Mutations in a minibinder against phage tail assembly chaperone G

The target is phage tail assembly chaperone G from Bacillaceae.

Target sequence: MKIVFKNVEQVDGEIKVNEKVFTIPHANAKHYRQLLKFDETIDYSNMGVEEHDELVGFVCDVFQNQFTIDEFYEGIPAHETVGTLINVFAFVRTGKTPEQLMADQEEEKEKNA

Starting binder sequence: SRERRREALRRLRAALAEAARNGDHSFFYYFGQPLLDYYDEDDVDDEEFVYTAEVVAEVLRRR

Modelled complex:
Amino acid sequence: MKIVFKNVEQVDGEIKVNEKVFTIPHANAKHYRQLLKFDETIDYSNMGVEEHDELVGFVCDVFQNQFTIDEFYEGIPAHETVGTLINVFAFVRTGKTPEQLMADQEEEKEKNA
Amino acid sequence: SRERRREALRRLRAALAEAARNGDHSFFYYFGQPLLDYYDEDDVDDEEFVYTAEVVAEVLRRR
């Protein structure tokens, strides 16, 4: 599972995107347990900044703290934030990357066609 | 494509309806709900949005 940070820099009057890639081979059972705990404790229908920071902090823990919460918020484009959380949580819940999940879905469509 | 978007939303809507009937309170249930509302605000074909909807629908299907 990987996550890509896209930091914006200004170099010689031009805007450039600097990419950093972080990877993990798998999530641990402690991360799965924490996901279940979130489902019991967080009101997802009414989240503020504090709740969002808890979810981002969990992403940091899954990636073995290779980046901080602040680094996540600086590195992930605003429009990719929700999708990034979904992908990481799906990886914890299923053990599969988004690519693997989509490959499984395509096989089911072909089988049923 | 627009057909992929339409199919992804159909699957997501069905998965969310089934989750609601089962009393699902998971992250995927609640984070999946706004994806339907977001579609109504943006009529632009967004491949990352479609991909995200497909992921949520697949995770909910596996329950």
């Amino acid at each position: 599972m990987k996550i890509v940070f896209k930091n914006v820099e200004q170099v010689d009057g031009e805007i450039k995107v600097n990419e950093k890639v972080f990877t993990i081979p798998h999530a641990n059972a402690k991360h799965y347990r924490q996901l279940l705990k979130f489902d019991e404790t967080i009101d997802y229908s009414n989240m503020g900044v504090e709740e969002h920071d808890e979810l981002v902090g969990f992403v940091c823990d899954v990636f073995q703290n290779q980046f901080t919460i602040d680094e996540f918020y600086e590195g992930i484009p605003a429009h990719e934030t929700v999708g990034t959380l979904i992908n990481v949580f799906a990886f914890v819940r299923t053990g599969k990357t988004p690519e693997q999940l989509m490959a499984d879905q395509e096989e089911e469509k072909e089988k049923n066609a | 494509s627009r057909e992929r978007r339409r199919e992804a939303l159909r699957r997501l809507r069905a998965a969310l309806a089934e989750a609601a009937r089962n009393g699902d309170h998971s992250f995927f249930y609640y984070f999946g709900q706004p994806l339907l509302d977001y579609y109504d605000e943006d009529d632009v074909d967004d491949e990352e949005f479609v991909y995200t909807a497909e992921v949520v629908a697949e995770v909910l299907r596996r329950r």

All structures and binding effects described here are computed predictions, not experimental measurements.

Round 1. The binder receives glutamate in place of Ala14, a helix 1 residue with no steady target contact. The variant is predicted to bind about as strongly as the starting design, which remains the reference. Glu14 also makes no lasting contact, which likely explains why the added charge matters little.

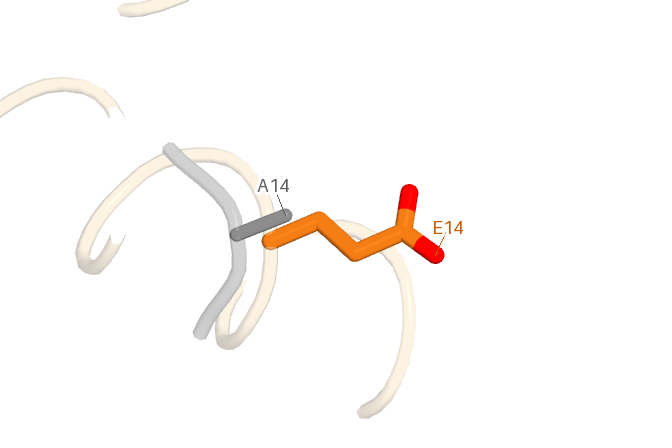
Glutamate (orange) in place of binder Ala14 (gray), with no target residue (blue in other close-ups) near enough to draw. In every panel, a dashed line is a polar contact in that particular model; some don't hold up in repeat predictions, and the text doesn't count them.

Round 2. The binder takes phenylalanine in place of Ser26, tryptophan in place of Phe28 and histidine in place of Glu48. Loop residue Ser26 grazes target Asp39 and Tyr44, Phe28 in helix 2 rests against target Phe89, Ala90 and Arg93, and Glu48 in helix 3 lies near target Glu80. The prediction is that this variant binds far worse, and it is dropped. It cannot be placed reliably on the target, possibly because the larger rings crowd the interface.

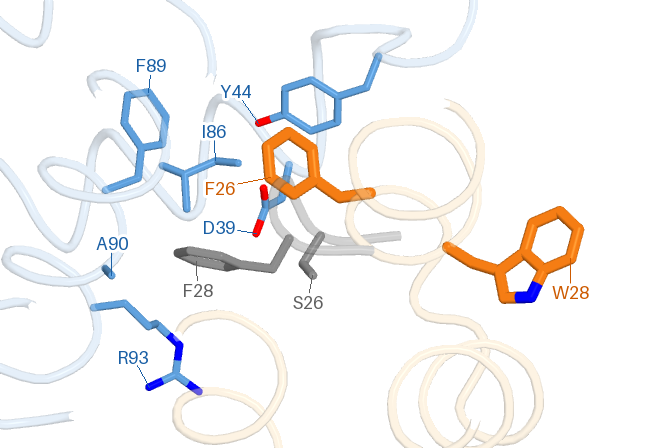
Tryptophan and phenylalanine in place of Phe28 and Ser26, overlaid on the reference pose beside target Asp39, Tyr44, Phe89 and Arg93.

Round 3. The mutations are leucine in place of Arg11, serine in place of Phe28 and alanine in place of Thr52. Arg11 in helix 1 touches target Lys109, Phe28 covers the patch around target Phe89, and Thr52 in helix 3 meets target Ile86. Should the binder carry all three, its predicted affinity falls steeply, so the reference stands. No dependable binding mode emerges, and loss of the aromatic ring is one plausible cause.

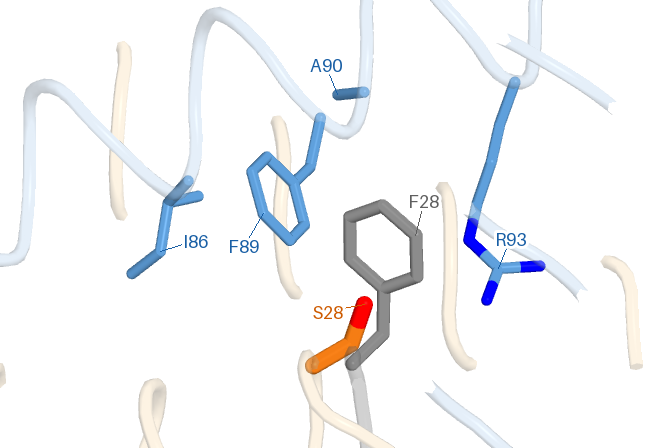
Serine in place of Phe28, with target Ile86, Phe89, Ala90 and Arg93.

Round 4. Glutamine is put in place of Phe27, a helix 2 residue whose ring contacts target Tyr44, Leu55, Leu85, Ile86 and Phe89 and whose backbone hydrogen-bonds to target Asp39. The variant is predicted to bind much less strongly and is discarded. Its position on the target becomes uncertain, suggesting that a polar amide cannot replace the ring in this hydrophobic pocket.

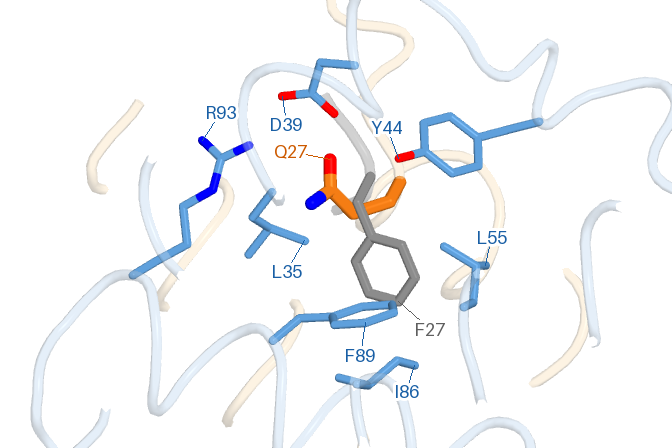
Glutamine in place of Phe27, with target Asp39, Tyr44, Leu55, Ile86 and Phe89.

Round 5. Helix 2 receives histidine in place of Tyr30, isoleucine in place of Phe31 and valine in place of Pro34, and helix 3 glutamine in place of Glu54. Tyr30 touches target Tyr44 and Ser45; Phe31 meets target Tyr44, Met47, Leu55 and Ile86; Pro34 has no steady partner; and Glu54 lies against target Met102. As modelled, this variant binds better, and it becomes the reference. His30 keeps target Tyr44, Ile31 keeps target Ile86, and Gln54 adds packing and a backbone hydrogen bond with target Gln105. Val34 makes no steady contact, but removing proline may stabilize the helix. No single mutation can be credited.

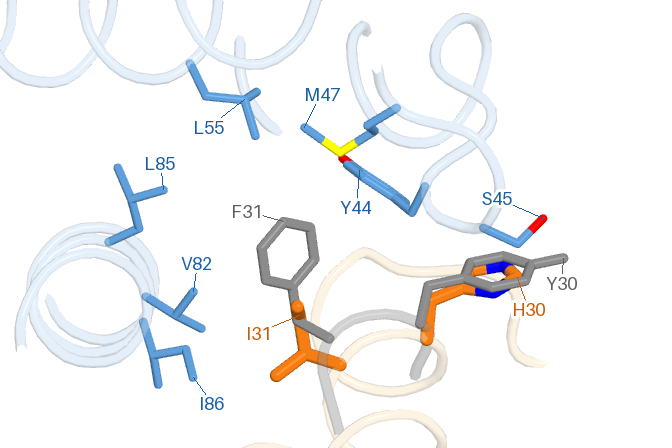
Isoleucine and histidine in place of Phe31 and Tyr30, with target Tyr44, Met47, Leu55 and Ile86.

Round 6. The binder takes asparagine in place of Ser26, lysine in place of Glu48 and histidine in place of Ala57. Ser26 brushes target Asp39 and Tyr44, Glu48 neighbors target Glu80, and Ala57 in helix 3 lacks a steady contact. With these mutations, affinity is expected to fall, and they are not kept. Asn26 additionally grazes target Arg93, Lys48 skims target His79 and Glu80, and His57 hydrogen-bonds to target Gln105. These contacts do not explain the decline.

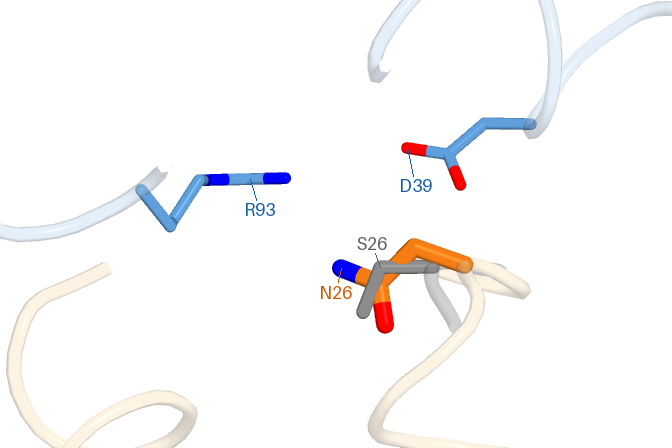
Asparagine in place of Ser26, with target Asp39 and Arg93.

Round 7. Arginine is put in place of Glu48, which sits near the like charge of target Glu80. The variant is expected to bind about as strongly, and the reference is unchanged. Arg48 only brushes target His79, so the repulsion it removes appears to cost little.

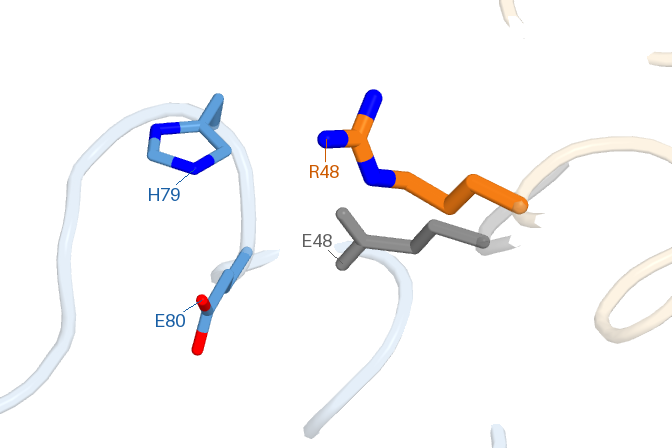
Arginine in place of Glu48, with target His79 and Glu80.

Round 8. The mutations are glutamate in place of Arg11, lysine in place of Gln54 and tyrosine in place of Val59. Arg11 touches target Gln105 and Lys109, Gln54 engages target Met102 and Gln105, and Val59 in helix 3 sits against target Ala90 and Thr94. The computed result is far worse binding, and the variant is dropped. No reliable complex is obtained. Tyrosine may be too large for the valine's site, though the charge changes could also contribute.

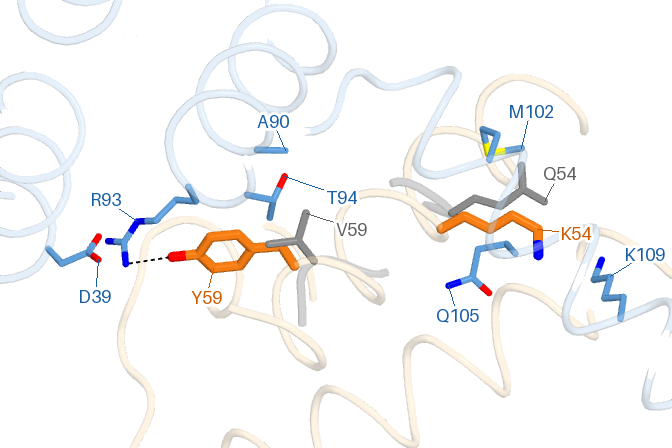
Tyrosine and lysine in place of Val59 and Gln54, with target Ala90, Thr94, Met102 and Gln105.

Round 9. The binder receives serine in place of Glu7, alanine in place of Ser26, isoleucine in place of Phe28 and lysine in place of Arg61. Glu7 in helix 1 has no steady partner, Ser26 skims target Asp39 and Tyr44, Phe28 covers the target's Phe89 patch, and Arg61 in helix 3 grazes target Glu108. Should the binder carry this set, its predicted affinity drops sharply, so the reference stands. The binding mode is unresolved, perhaps because branched isoleucine cannot reproduce a flat ring's packing.

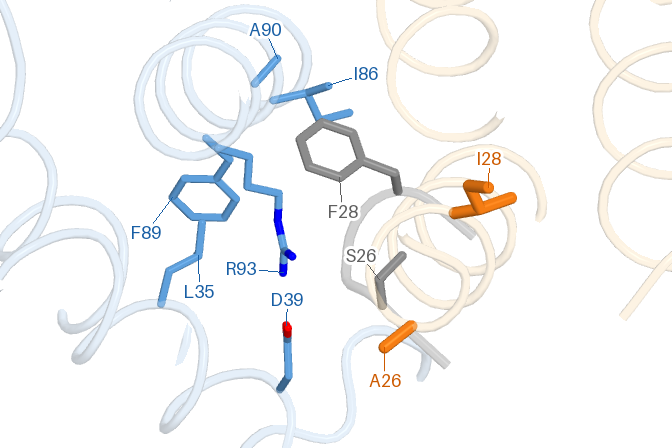
Isoleucine and alanine in place of Phe28 and Ser26, with target Asp39, Phe89, Ala90 and Arg93.

Round 10. Isoleucine in place of Phe28 is combined with arginine in place of Glu48 and aspartate in place of Glu58. Phe28 and Glu48 lie by target Phe89 and Glu80, respectively, while Glu58 in helix 3 touches target Leu101 and Gln105 near Asp104. The variant is predicted to bind much less strongly and is discarded. It has no well-defined placement. Since Arg48 alone is neutral, suspicion falls on Ile28, although Asp58 is not excluded.

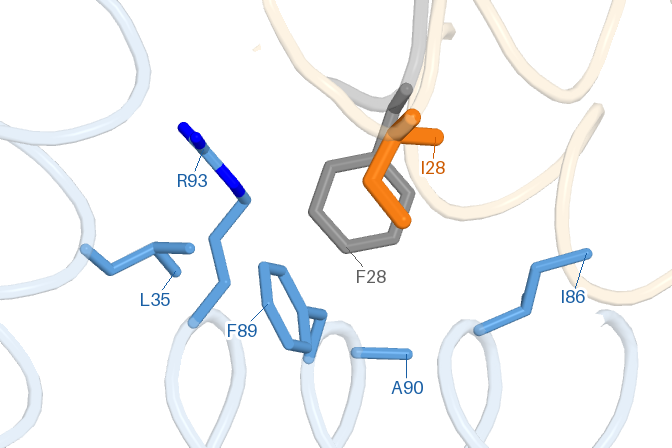
Isoleucine in place of Phe28, with target Leu35, Ile86, Phe89, Ala90 and Arg93.

Round 11. Arginine is put in place of Glu58, which rests on target Leu101 and Gln105 close to the like-charged Asp104. The prediction is that this variant binds worse, and it is not kept. Arg58 retains target Leu101 and forms a salt bridge with target Glu108. However, binder Gln54 loses its hydrogen bond to target Gln105, and binder Arg62 loses its packing on target Lys96 and its salt bridge with target Asp104. The new ion pair apparently fails to repay these losses.

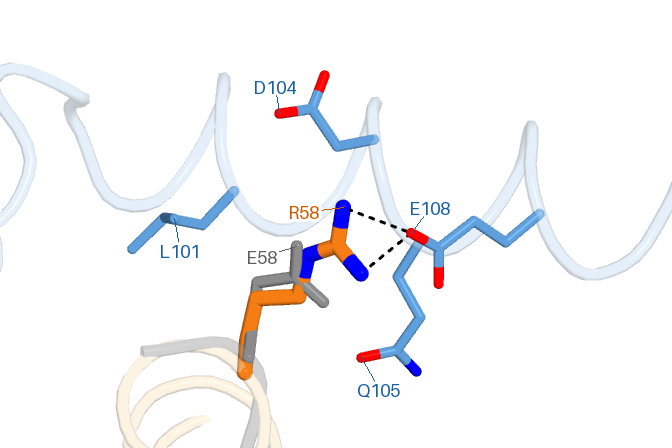
Arginine in place of Glu58, with target Leu101, Asp104, Gln105 and Glu108.

Round 12. Helix 3 takes tryptophan in place of Glu48, alanine in place of Val55 and methionine in place of Arg62. Glu48 neighbors target Glu80, Val55 contacts target Ile86 and Met102, and Arg62 lies along target Lys96 while pairing with target Asp104. With these mutations, affinity is expected to fall greatly, and the reference stands. Trp48 meets target Gly83, Ala55 scarcely reaches target Leu101, and Met62 touches target Thr94. Reduced hydrophobic packing and the missing salt bridge may both contribute.

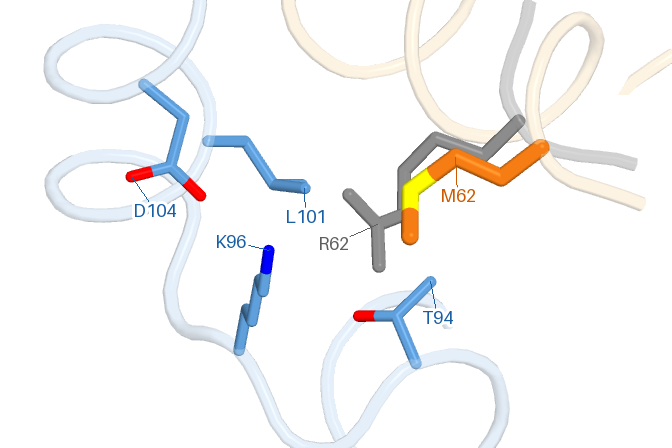
Methionine in place of Arg62, with target Thr94, Lys96, Leu101 and Asp104.

Round 13. Asparagine is put in place of Thr52, which contacts target Ile86. The variant is predicted to bind more strongly and becomes the reference. Asn52 keeps the same partner, and binder Phe27 regains a contact with target Leu85 that was lost in round 5. Removing the β-branched side chain may let the binder settle more closely.

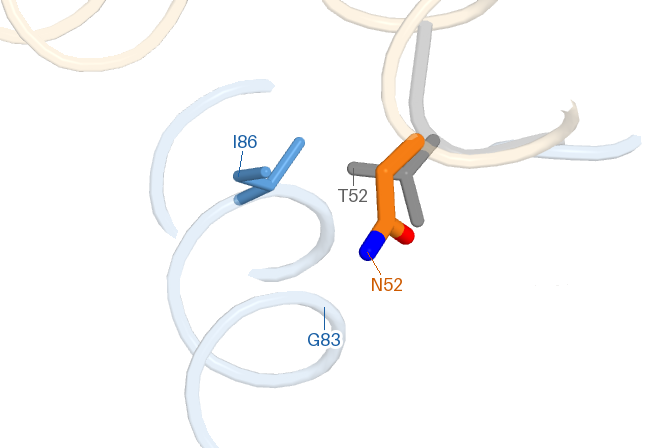
Asparagine in place of Thr52, with target Gly83 and Ile86.

Round 14. The mutations are glycine in place of Ser26, arginine in place of Tyr51, alanine in place of Glu58 and glutamate in place of Arg61. Ser26 grazes target Asp39 and Tyr44; Tyr51 in helix 3 covers target Pro98 and Met102; Glu58 touches target Leu101, Asp104 and Gln105; and Arg61 pairs with target Glu108. As modelled, this variant binds about the same, and it is not adopted. Gly26, Arg51 and Ala58 make only glancing contacts, Glu61 has no steady one, and binder Val55 shifts from target Met102 to Pro98. The lost interactions may be dispensable, or offset by a new hydrogen bond from binder Arg11 to target Gln105.

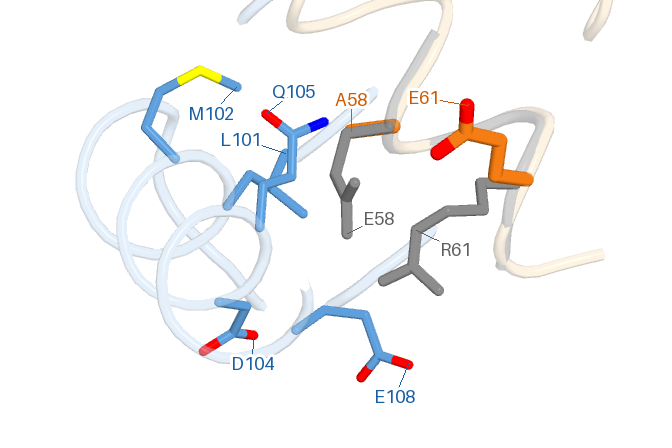
Alanine and glutamate in place of Glu58 and Arg61, with target Leu101, Asp104, Gln105 and Glu108.

Round 15. The binder receives glutamate in place of Asp40, arginine in place of Glu48 and arginine in place of Gln54. Asp40 in helix 2 has no steady contact, Glu48 skims target His79, Glu80 and Gly83, and Gln54 engages target Met102 and Gln105. Should the binder carry all three, its predicted affinity rises, and this variant becomes the reference. Binder Glu40 remains without a partner, and Arg48 rests on target His79. Arg54 keeps the earlier contacts, adding packing and a further hydrogen bond with target Gln105 and a salt bridge with target Glu106. These additions plausibly explain the gain, although Arg54 is not tested alone.

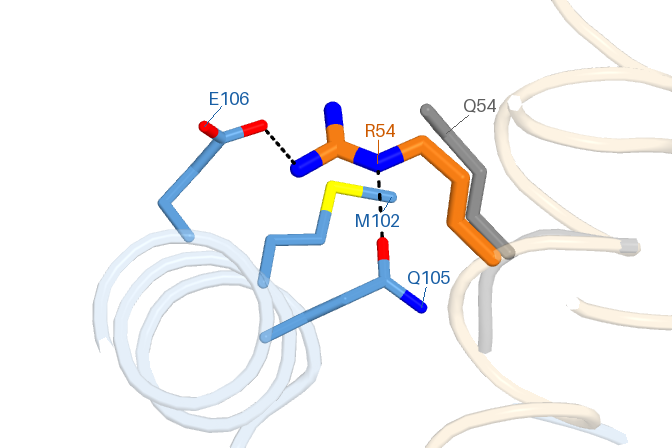
Arginine in place of Gln54, with target Met102, Gln105 and Glu106.

Round 16. The binder takes valine in place of His25, methionine in place of Phe27 and asparagine in place of Arg61. Loop residue His25 hydrogen-bonds to target Glu40, Phe27 sits among target Tyr44, Leu85, Ile86 and Phe89, and Arg61 touches target Glu108. The variant is expected to bind much less strongly and is dropped. No trustworthy pose is found. Together with round 4, this suggests that the pocket prefers a ring, though losing the histidine may also matter.

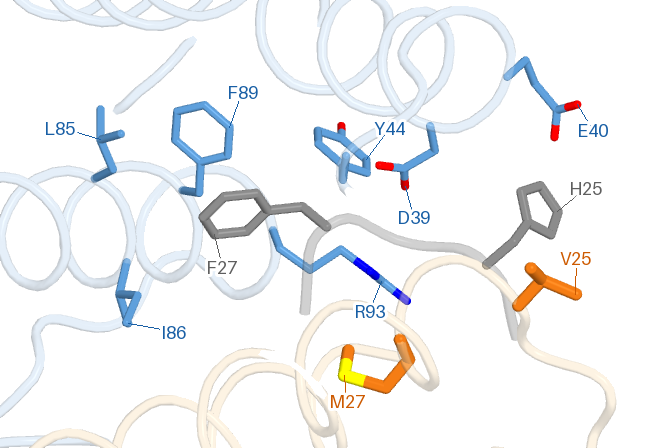
Methionine and valine in place of Phe27 and His25, overlaid on the reference pose beside target Glu40, Tyr44, Ile86 and Phe89.

Round 17. The mutations are glutamate in place of Ala14, arginine in place of Asp24 and glycine in place of Ser26. Ala14 and loop residue Asp24 lack steady contacts, while Ser26 brushes target Asp39 and Tyr44. The computed result is about equal binding, and the reference stands. The new residues stay equally peripheral. Binder His25 loses its hydrogen bond to target Glu40, which suggests that this bond contributes little.

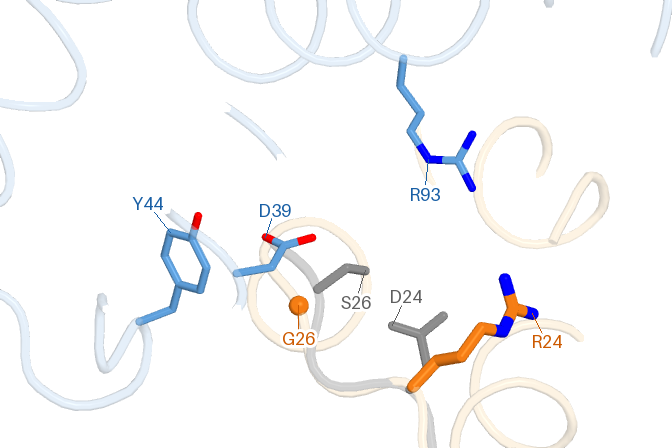
Glycine and arginine in place of Ser26 and Asp24, with target Asp39, Tyr44 and Arg93.

Round 18. The binder receives tyrosine in place of Phe28, arginine in place of Glu58 and leucine in place of Arg61. Phe28 contacts target Phe89, Ala90 and Arg93, Glu58 meets target Leu101, Asp104 and Gln105, and Arg61 touches target Glu108. With this set, affinity is expected to fall steeply, and it is discarded. The variant has no clear docking position. The added hydroxyl may fit poorly, but Arg58 is already unfavorable alone and may share responsibility.

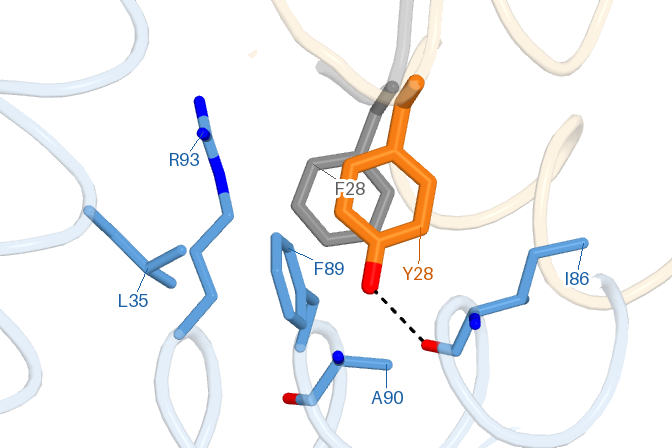
Tyrosine in place of Phe28, with target Leu35, Ile86, Phe89, Ala90 and Arg93.

Round 19. The binder takes arginine in place of Glu18, arginine in place of Asn22 and glycine in place of Ser26. The first two lie in helix 1 without steady contacts, and Ser26 grazes target Asp39 and Tyr44. The variant is predicted to bind about as strongly, leaving the reference unchanged. Neither arginine engages the target, and Gly26 keeps the same light contacts. The bond from binder His25 to target Glu40 again disappears at little apparent cost.

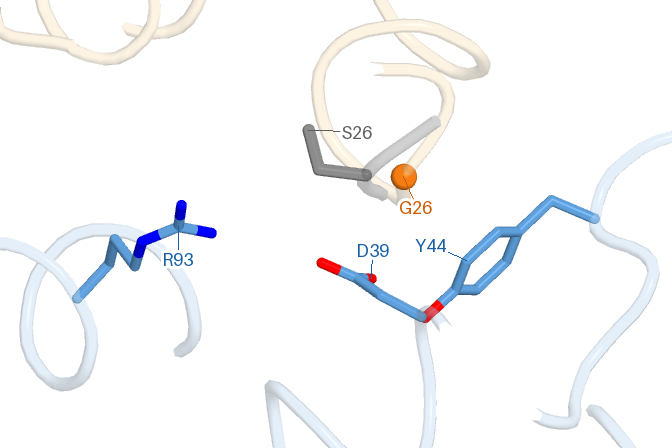
Glycine in place of Ser26, with target Asp39, Tyr44 and Arg93.

The best design is the round 15 variant, which is predicted to bind far better than the starting design and has a confidently modelled interface. It carries His30, Ile31, Val34, Glu40, Arg48, Asn52 and Arg54.

Final binder sequence: SRERRREALRRLRAALAEAARNGDHSFFYHIGQVLLDYYEEDDVDDERFVYNARVVAEVLRRR

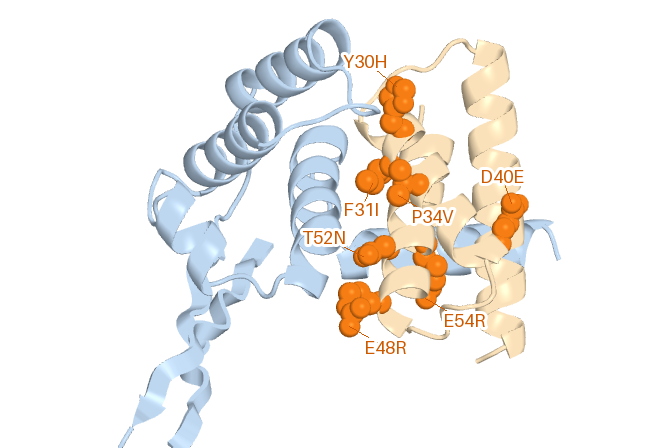
The final complex, with the target pale blue, the binder pale orange and side chains that differ from the start as orange spheres.

The predictions favor a binder anchored by two phenylalanines in helix 2: Phe27 among target Tyr44, Leu85, Ile86 and Phe89, and Phe28 against target Phe89, Ala90 and Arg93. Every variant replacing either fares far worse, although only Phe27 is tested alone. Around them, the favored design sets compact hydrophobic residues (Ile31, Val55, Val56 and Val59) against the surface bearing target Ile86, Ala90 and Thr94, with asparagine preferred to threonine at binder position 52. Long, positive side chains at binder positions 54 and 62 appear to suit target Glu106 and Asp104.

Binder positions 14, 18, 22 and 24 seem tolerant, and position 26 accepts glycine. The predictions argue against arginine at position 58 and, less certainly because the mutations come in groups, against shrinking Val55, enlarging Val59 or removing the charge of Arg62. Above all, they favor leaving both phenylalanines intact.